Researcher: What is the target, and what are we starting from? I have the sequences here.
Target, a bacterial protein: MKTLILKIGPISLVAELLDTPTAKEILKHVPFTSSVNTWGDEVYFDTPINVSKETNAKDIVEAGELAFWVEGSCIAIGFGPTPISQGNEIRLAAKTNIWGQSLTDVKLLSKAKDGDPVSVEIYDDSVHSD
Starting binder, a nanobody: QVQLQESGGGLVQAGGSLRLSCAASGRTISTYNMGWFRQAPGKEREFVAAIKRRNGNTKYVDSVKGRFTISRDNSKNTVYLEMNSLKPEDTAVYYCGASKKLIELFVEGDPDAYWGQGTQVTVSS

Modeller: The target is a cyclophilin TM1367-like domain-containing protein from a Gammaproteobacteria bacterium, possibly one domain of a longer chain. The site centres on a greasy, aromatic patch formed by the target's W39, Y44, W69 and A93. Acidic residues surround it: E42, D46, E71 and D114. Both the structures and the binding effects here are computed, not measured, and may be wrong.

Researcher: How does the starting binder sit there?

Modeller: Its CDR3 covers the patch: I103 packs against W39, Y44, W69 and A93, L102 and F106 meet W69, and V107 meets W39. K101 forms a salt bridge with the target's D114. In CDR2, K52 pairs with D46 and K59 hydrogen-bonds to N50 and S73. Numbering is sequential along each chain, not an antibody scheme. This binder is the current lead.

Researcher: Take a candidate with K59Y in CDR2 and K101R and F106L in CDR3. What happens?

Modeller: It is predicted to bind much more weakly, so the current lead stays. The model finds no reliable placement for the new side chains. K59 had hydrogen bonds to the target's N50 and S73, K101 a salt bridge with D114, and F106 packing on W69 and E71. F106L gives up an aromatic ring beside W69, which may contribute, but R101 keeps its positive charge, and the three effects can't be separated.

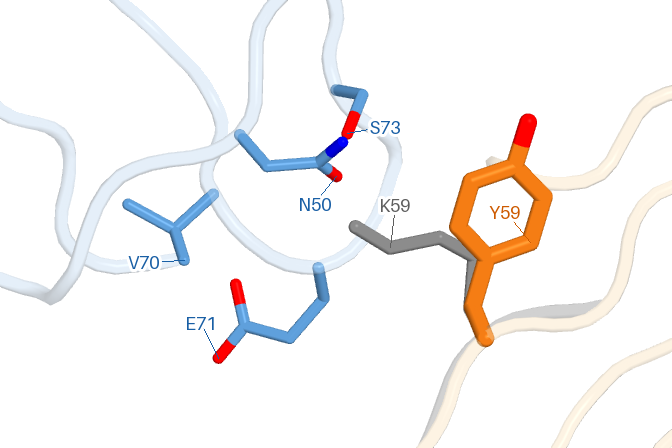
Close-up of K59Y, laid onto the earlier pose, with the old side chain gray, the new one orange and the target's N50, V70, E71 and S73 blue. These views use one predicted model apiece and draw its polar contacts as dashes; the text counts only contacts that most of the models share.

Researcher: And L102M with I103M, two neighbours in CDR3?

Modeller: That pair is predicted to bind more weakly, and it is not carried forward. The contacts don't explain why: M102 still packs on the target's W69 and adds G72, while M103 keeps all of I103's partners and adds E42. One possible reason is that methionine is more flexible, and so costs more to hold in place.

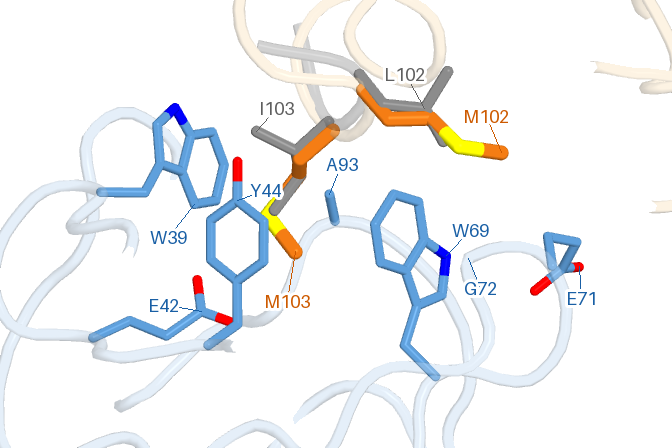
Close-up of L102M and I103M beside the target's W39, E42, Y44, W69, E71, G72 and A93.

Researcher: Next, K101N, L102V and I103G together.

Modeller: Much weaker binding is predicted, and the current lead is unchanged. No dependable pose emerges. Before the change, K101 paired with the target's D114, L102 packed on W69, and I103 filled the patch between W39, Y44, W69 and A93. Asparagine has no charge to offer D114 and glycine has no side chain to fill the patch, so losses at both places are likely.

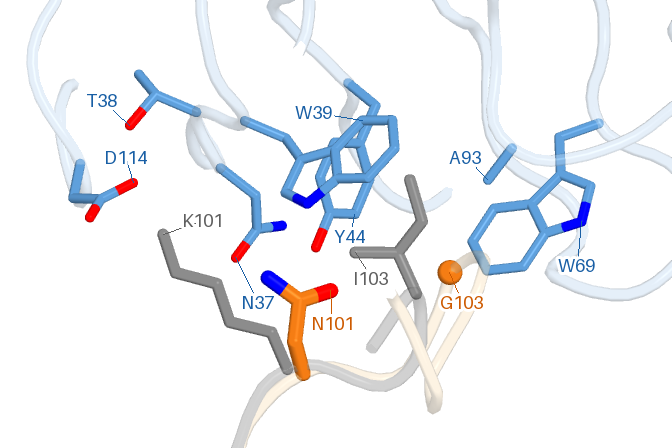
Close-up of K101N and I103G, laid onto the earlier pose, with the target's N37, T38, W39, Y44, W69, A93 and D114.

Researcher: The same three positions again, now as K101L, L102K and I103P?

Modeller: This candidate, too, is predicted to bind much more weakly, and it is dropped. Again the model can't place the loop with confidence. The substitutions remove the charge that faced the target's D114 and put a new one where L102 had met W69, which probably suits neither spot. P103 may also disturb the loop, but its share is unknown.

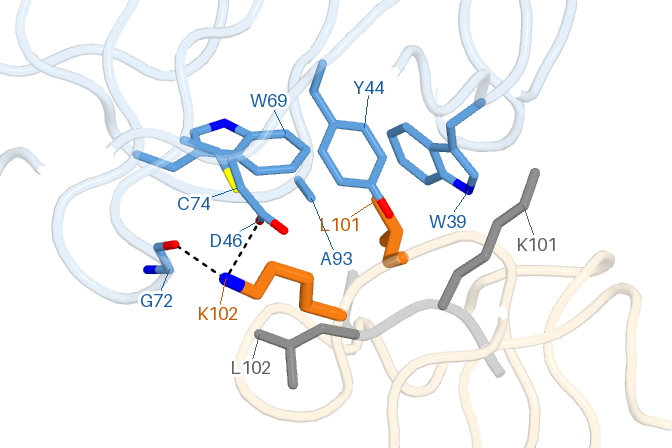
Close-up of K101L and L102K near the target's W39, Y44, D46, W69, G72, C74 and A93.

Researcher: What about I103L, E104Y and F106W, all in CDR3?

Modeller: Together they are predicted to bind more tightly, and this candidate becomes the current lead. L103 keeps I103's four partners, W39, Y44, W69 and A93. Y104 grazes the target's W39, where E104 had no steady contact. W106 still packs on W69 and E71 and now reaches A94. The larger aromatic surface of W106 plausibly helps, though no single substitution can take the credit. The predicted gain comes despite two lost hydrogen bonds, from R54 to S35 and from K101 to the backbone of T38.

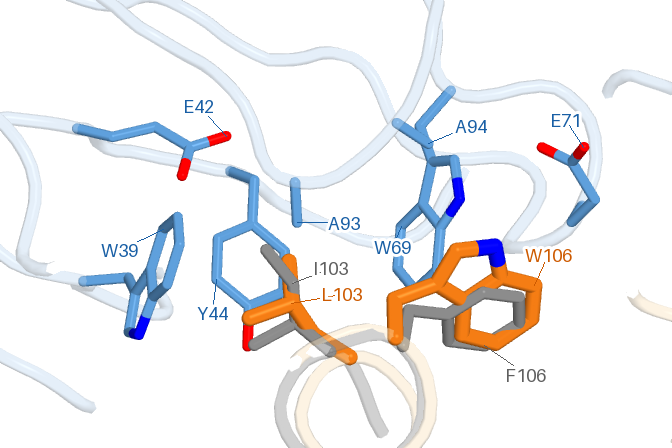
Close-up of I103L and F106W with the target's W39, E42, Y44, W69, E71, A93 and A94.

Researcher: Now L103S and V107T on that lead?

Modeller: Binding is predicted to be much weaker, so both are discarded. L103 had packed on W39, Y44, W69 and A93, and V107 on W39; neither replacement settles into a trustworthy position. Serine and threonine are more polar, and serine is also much smaller, so the likely cause is a poorer match to a greasy surface.

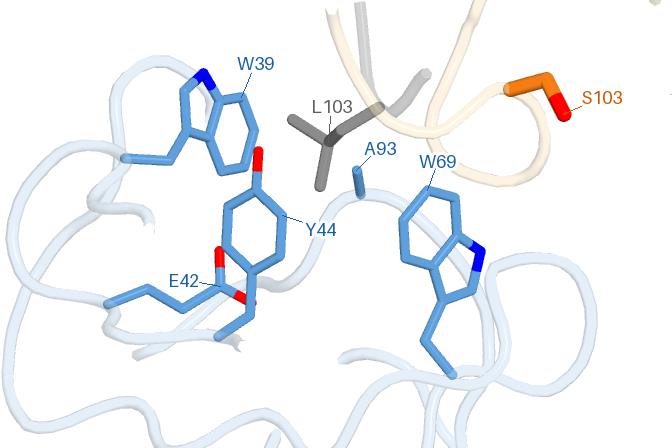
Close-up of L103S, laid onto the earlier pose, with the target's W39, E42, Y44, W69 and A93.

Researcher: Then L102P, L103I and W106Y?

Modeller: Much weaker binding is predicted again, and the current lead holds. The pose is unreliable, so the contacts of L102 with W69, of L103 with the patch and of W106 with W69, E71 and A94 can't be traced into the new candidate. Isoleucine already served at 103 in the starting binder, so suspicion falls more on P102, which may distort the loop, or on Y106.

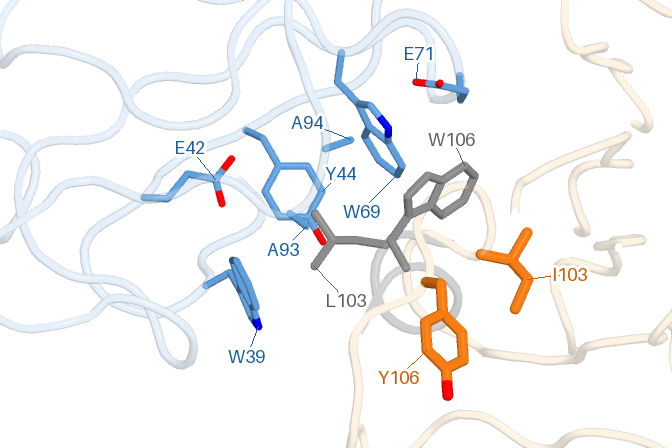
Close-up of L103I and W106Y, laid onto the earlier pose, with the target's W39, E42, Y44, W69, E71, A93 and A94.

Researcher: Moving to CDR2: R54S and K59N?

Modeller: This pair is predicted to bind more tightly and becomes the current lead. N59 keeps K59's hydrogen bonds to the target's N50 and S73 and its packing on E71, and adds a hydrogen bond to the backbone of V70. A short polar side chain seems to suit this spot. Position 54 has no steady contact before or after, but R54S came along too, so its share stays open.

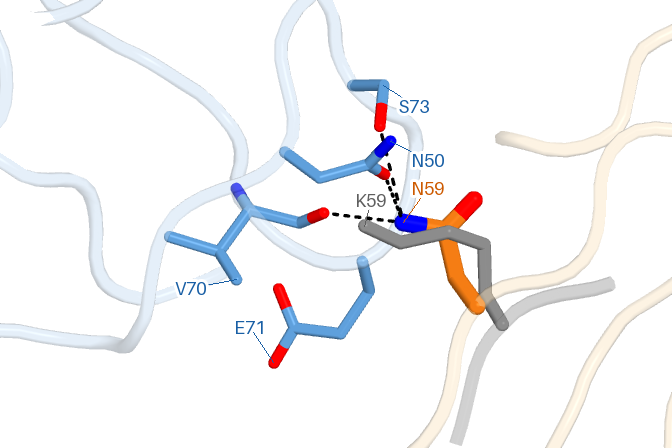
Close-up of K59N with the target's N50, V70, E71 and S73.

Researcher: How does N33H in CDR1 fare, combined with L103I and W106F in CDR3?

Modeller: Predicted binding is about the same, so the current lead is kept. I103 touches the same four target residues as L103, and F106 still packs on W69 and E71. H33, like N33, has no steady contact. Elsewhere, N59 gains a hydrogen bond to the backbone of E71 but loses the one to N50, and K52 no longer packs on G72. Similar greasy and aromatic side chains probably do similar work here.

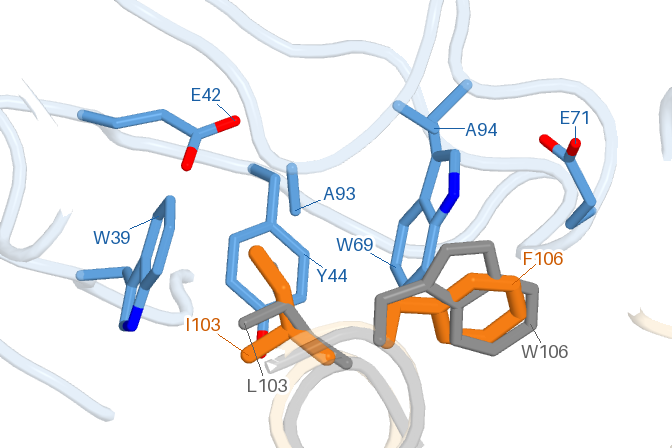
Close-up of L103I and W106F with the target's W39, E42, Y44, W69, E71, A93 and A94.

Researcher: And N59R, K101G and L103F?

Modeller: The candidate is predicted to bind much more weakly and goes no further. It has no dependable pose. N59 had held N50, S73 and the backbone of V70, K101 had paired with D114, and L103 had filled the patch. G101 has no charge for the target's D114, a likely loss. F103 is greasy but bulkier than leucine, and may not fit.

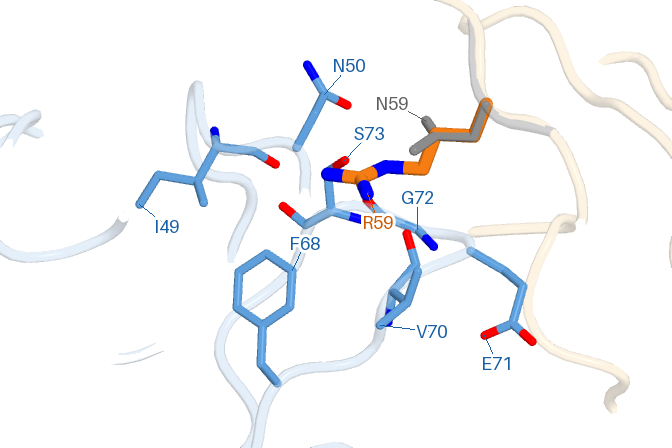
Close-up of N59R, laid onto the earlier pose, with the target's I49, N50, F68, V70, E71, G72 and S73.

Researcher: What of K52R in CDR2, with L102F and Y104A in CDR3?

Modeller: Weaker binding is predicted, and the current lead remains. R52 keeps the salt bridge with the target's D46 and the hydrogen bond to the backbone of G72, but loses K52's packing on G72. F102 holds W69 and adds G72. A104 loses the slight touch on W39, and N59 loses its bond to the backbone of V70. These small losses may add up, since the main charge pair survives.

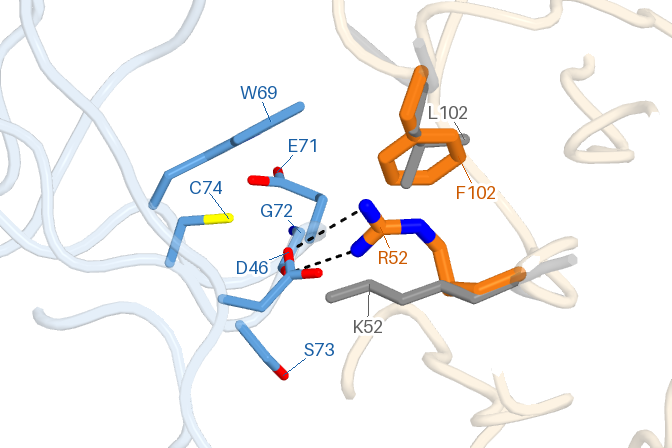
Close-up of K52R and L102F with the target's D46, W69, E71, G72, S73 and C74.

Researcher: N57S and N59K in CDR2, plus W106Y in CDR3?

Modeller: This candidate is predicted to bind much more weakly, and the substitutions are not kept. K59 retains the hydrogen bond to N50 but loses S73, and its other contacts shift from E71 and the backbone of V70 to V70 and the backbone of V51. Y106 still packs on the target's W69 and E71, and position 57 touches nothing steadily either way. The rearrangement around 59 may matter, but it hardly accounts for so large a predicted drop.

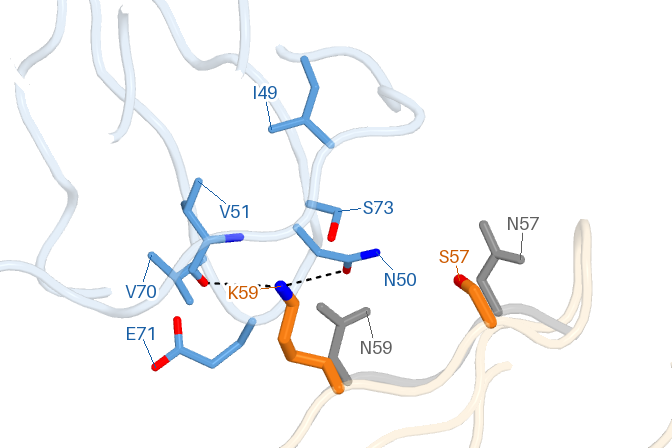
Close-up of N57S and N59K with the target's I49, N50, V51, V70, E71 and S73.

Researcher: L102V, L103E and Y104V?

Modeller: Here too much weaker binding is predicted, and the current lead stands. V102 still meets W69, V104 still grazes W39, and V107 even gains packing on I84. E103 touches the same four residues as L103, but it brings a negative charge close to the target's E42. That repulsion, inside a greasy patch, is the likeliest reason.

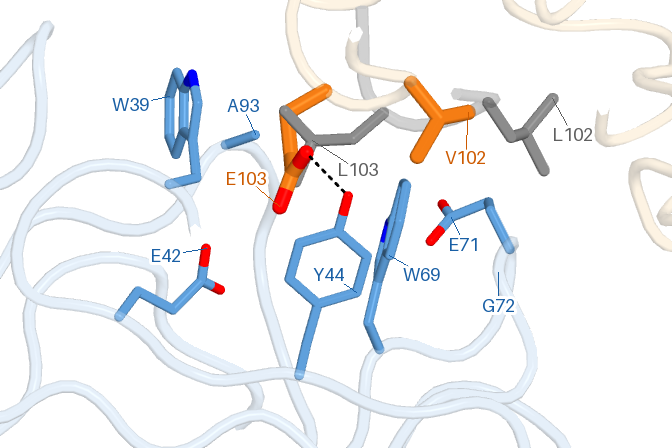
Close-up of L102V and L103E with the target's W39, E42, Y44, W69, E71, G72 and A93.

Researcher: Two greasy residues in CDR2, K52F and N59L?

Modeller: They are predicted to bind much more weakly, and are set aside. No reliable pose appears. K52 had a salt bridge with D46 and a hydrogen bond to the backbone of G72, while N59 bonded to N50, S73 and the backbone of V70. Neither phenylalanine nor leucine has a side chain that can replace those polar links, which probably explains the predicted loss.

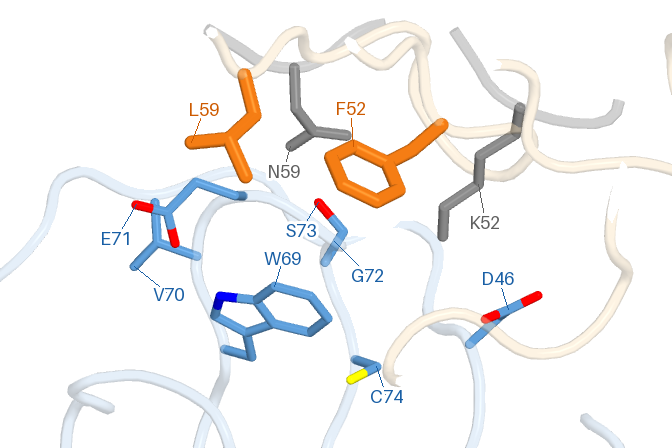
Close-up of K52F and N59L with the target's D46, W69, V70, E71, G72, S73 and C74.

Researcher: And R53W in CDR2, with S99A and K100V in CDR3?

Modeller: This candidate is predicted to bind more tightly, and it replaces the current lead. None of the three positions has a steady contact with the target, before or after, so the contacts don't explain the predicted gain. An indirect effect on the loops is possible, but nothing here shows it.

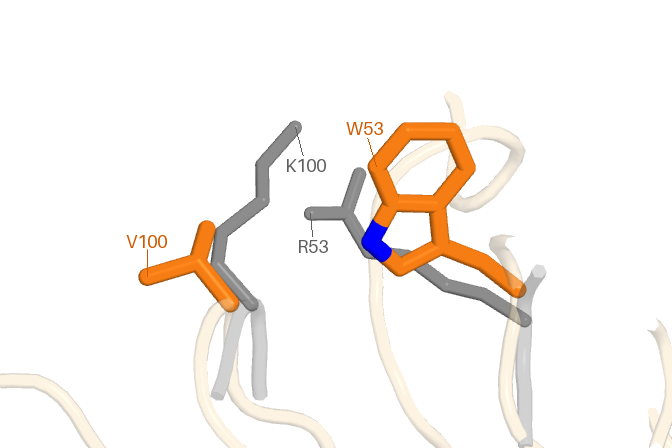
Close-up of R53W and K100V, with no target residue close enough to be drawn.

Researcher: So which design is best overall?

Modeller: That last candidate, which is predicted to bind much more tightly than the starting binder.
Final binder: QVQLQESGGGLVQAGGSLRLSCAASGRTISTYNMGWFRQAPGKEREFVAAIKWSNGNTNYVDSVKGRFTISRDNSKNTVYLEMNSLKPEDTAVYYCGAAVKLLYLWVEGDPDAYWGQGTQVTVSS

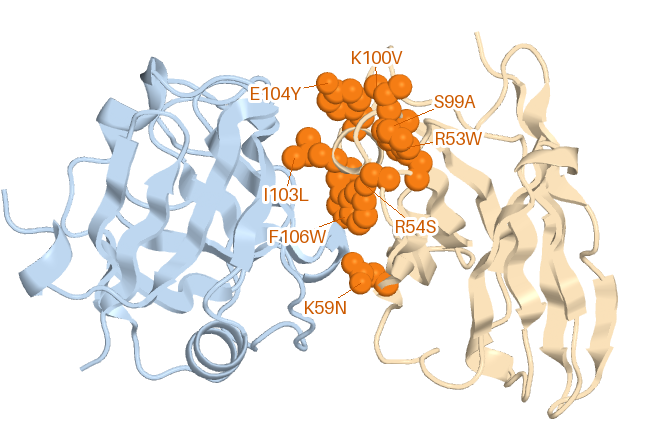
The whole final complex, with the target pale blue, the binder pale orange and the side chains that differ from the start shown as orange spheres.

Researcher: What does this target want from a binder?

Modeller: The predictions favor a greasy CDR3 flanked by well-placed polar contacts. At 103, leucine or isoleucine fits the patch of W39, Y44, W69 and A93. The candidate with methionine there is predicted to bind more weakly, and those with glycine, proline, serine, glutamate or phenylalanine are predicted to bind much more weakly, always with other substitutions alongside. At 102, leucine against W69 is the safest choice, since every candidate that replaced it is predicted to bind more weakly. At 106, a large aromatic works: tryptophan or phenylalanine, with tyrosine and leucine doubtful. Valine at 107 packs on W39.

Researcher: And the polar positions?

Modeller: The predictions favor keeping lysine at 52, facing D46, and at 101, facing D114. Arginine did not prove an equal substitute in either mixed test, so charge alone may not be enough. At 59, asparagine looks best, bonding to S73 and the backbone of E71 in the final design; tyrosine, arginine and leucine all came with large predicted losses. Avoid negative charge near E42, and avoid greasy side chains where K52 and N59 make their polar contacts. Positions without contacts can still matter, as the last predicted gain suggests, but the predictions don't say why.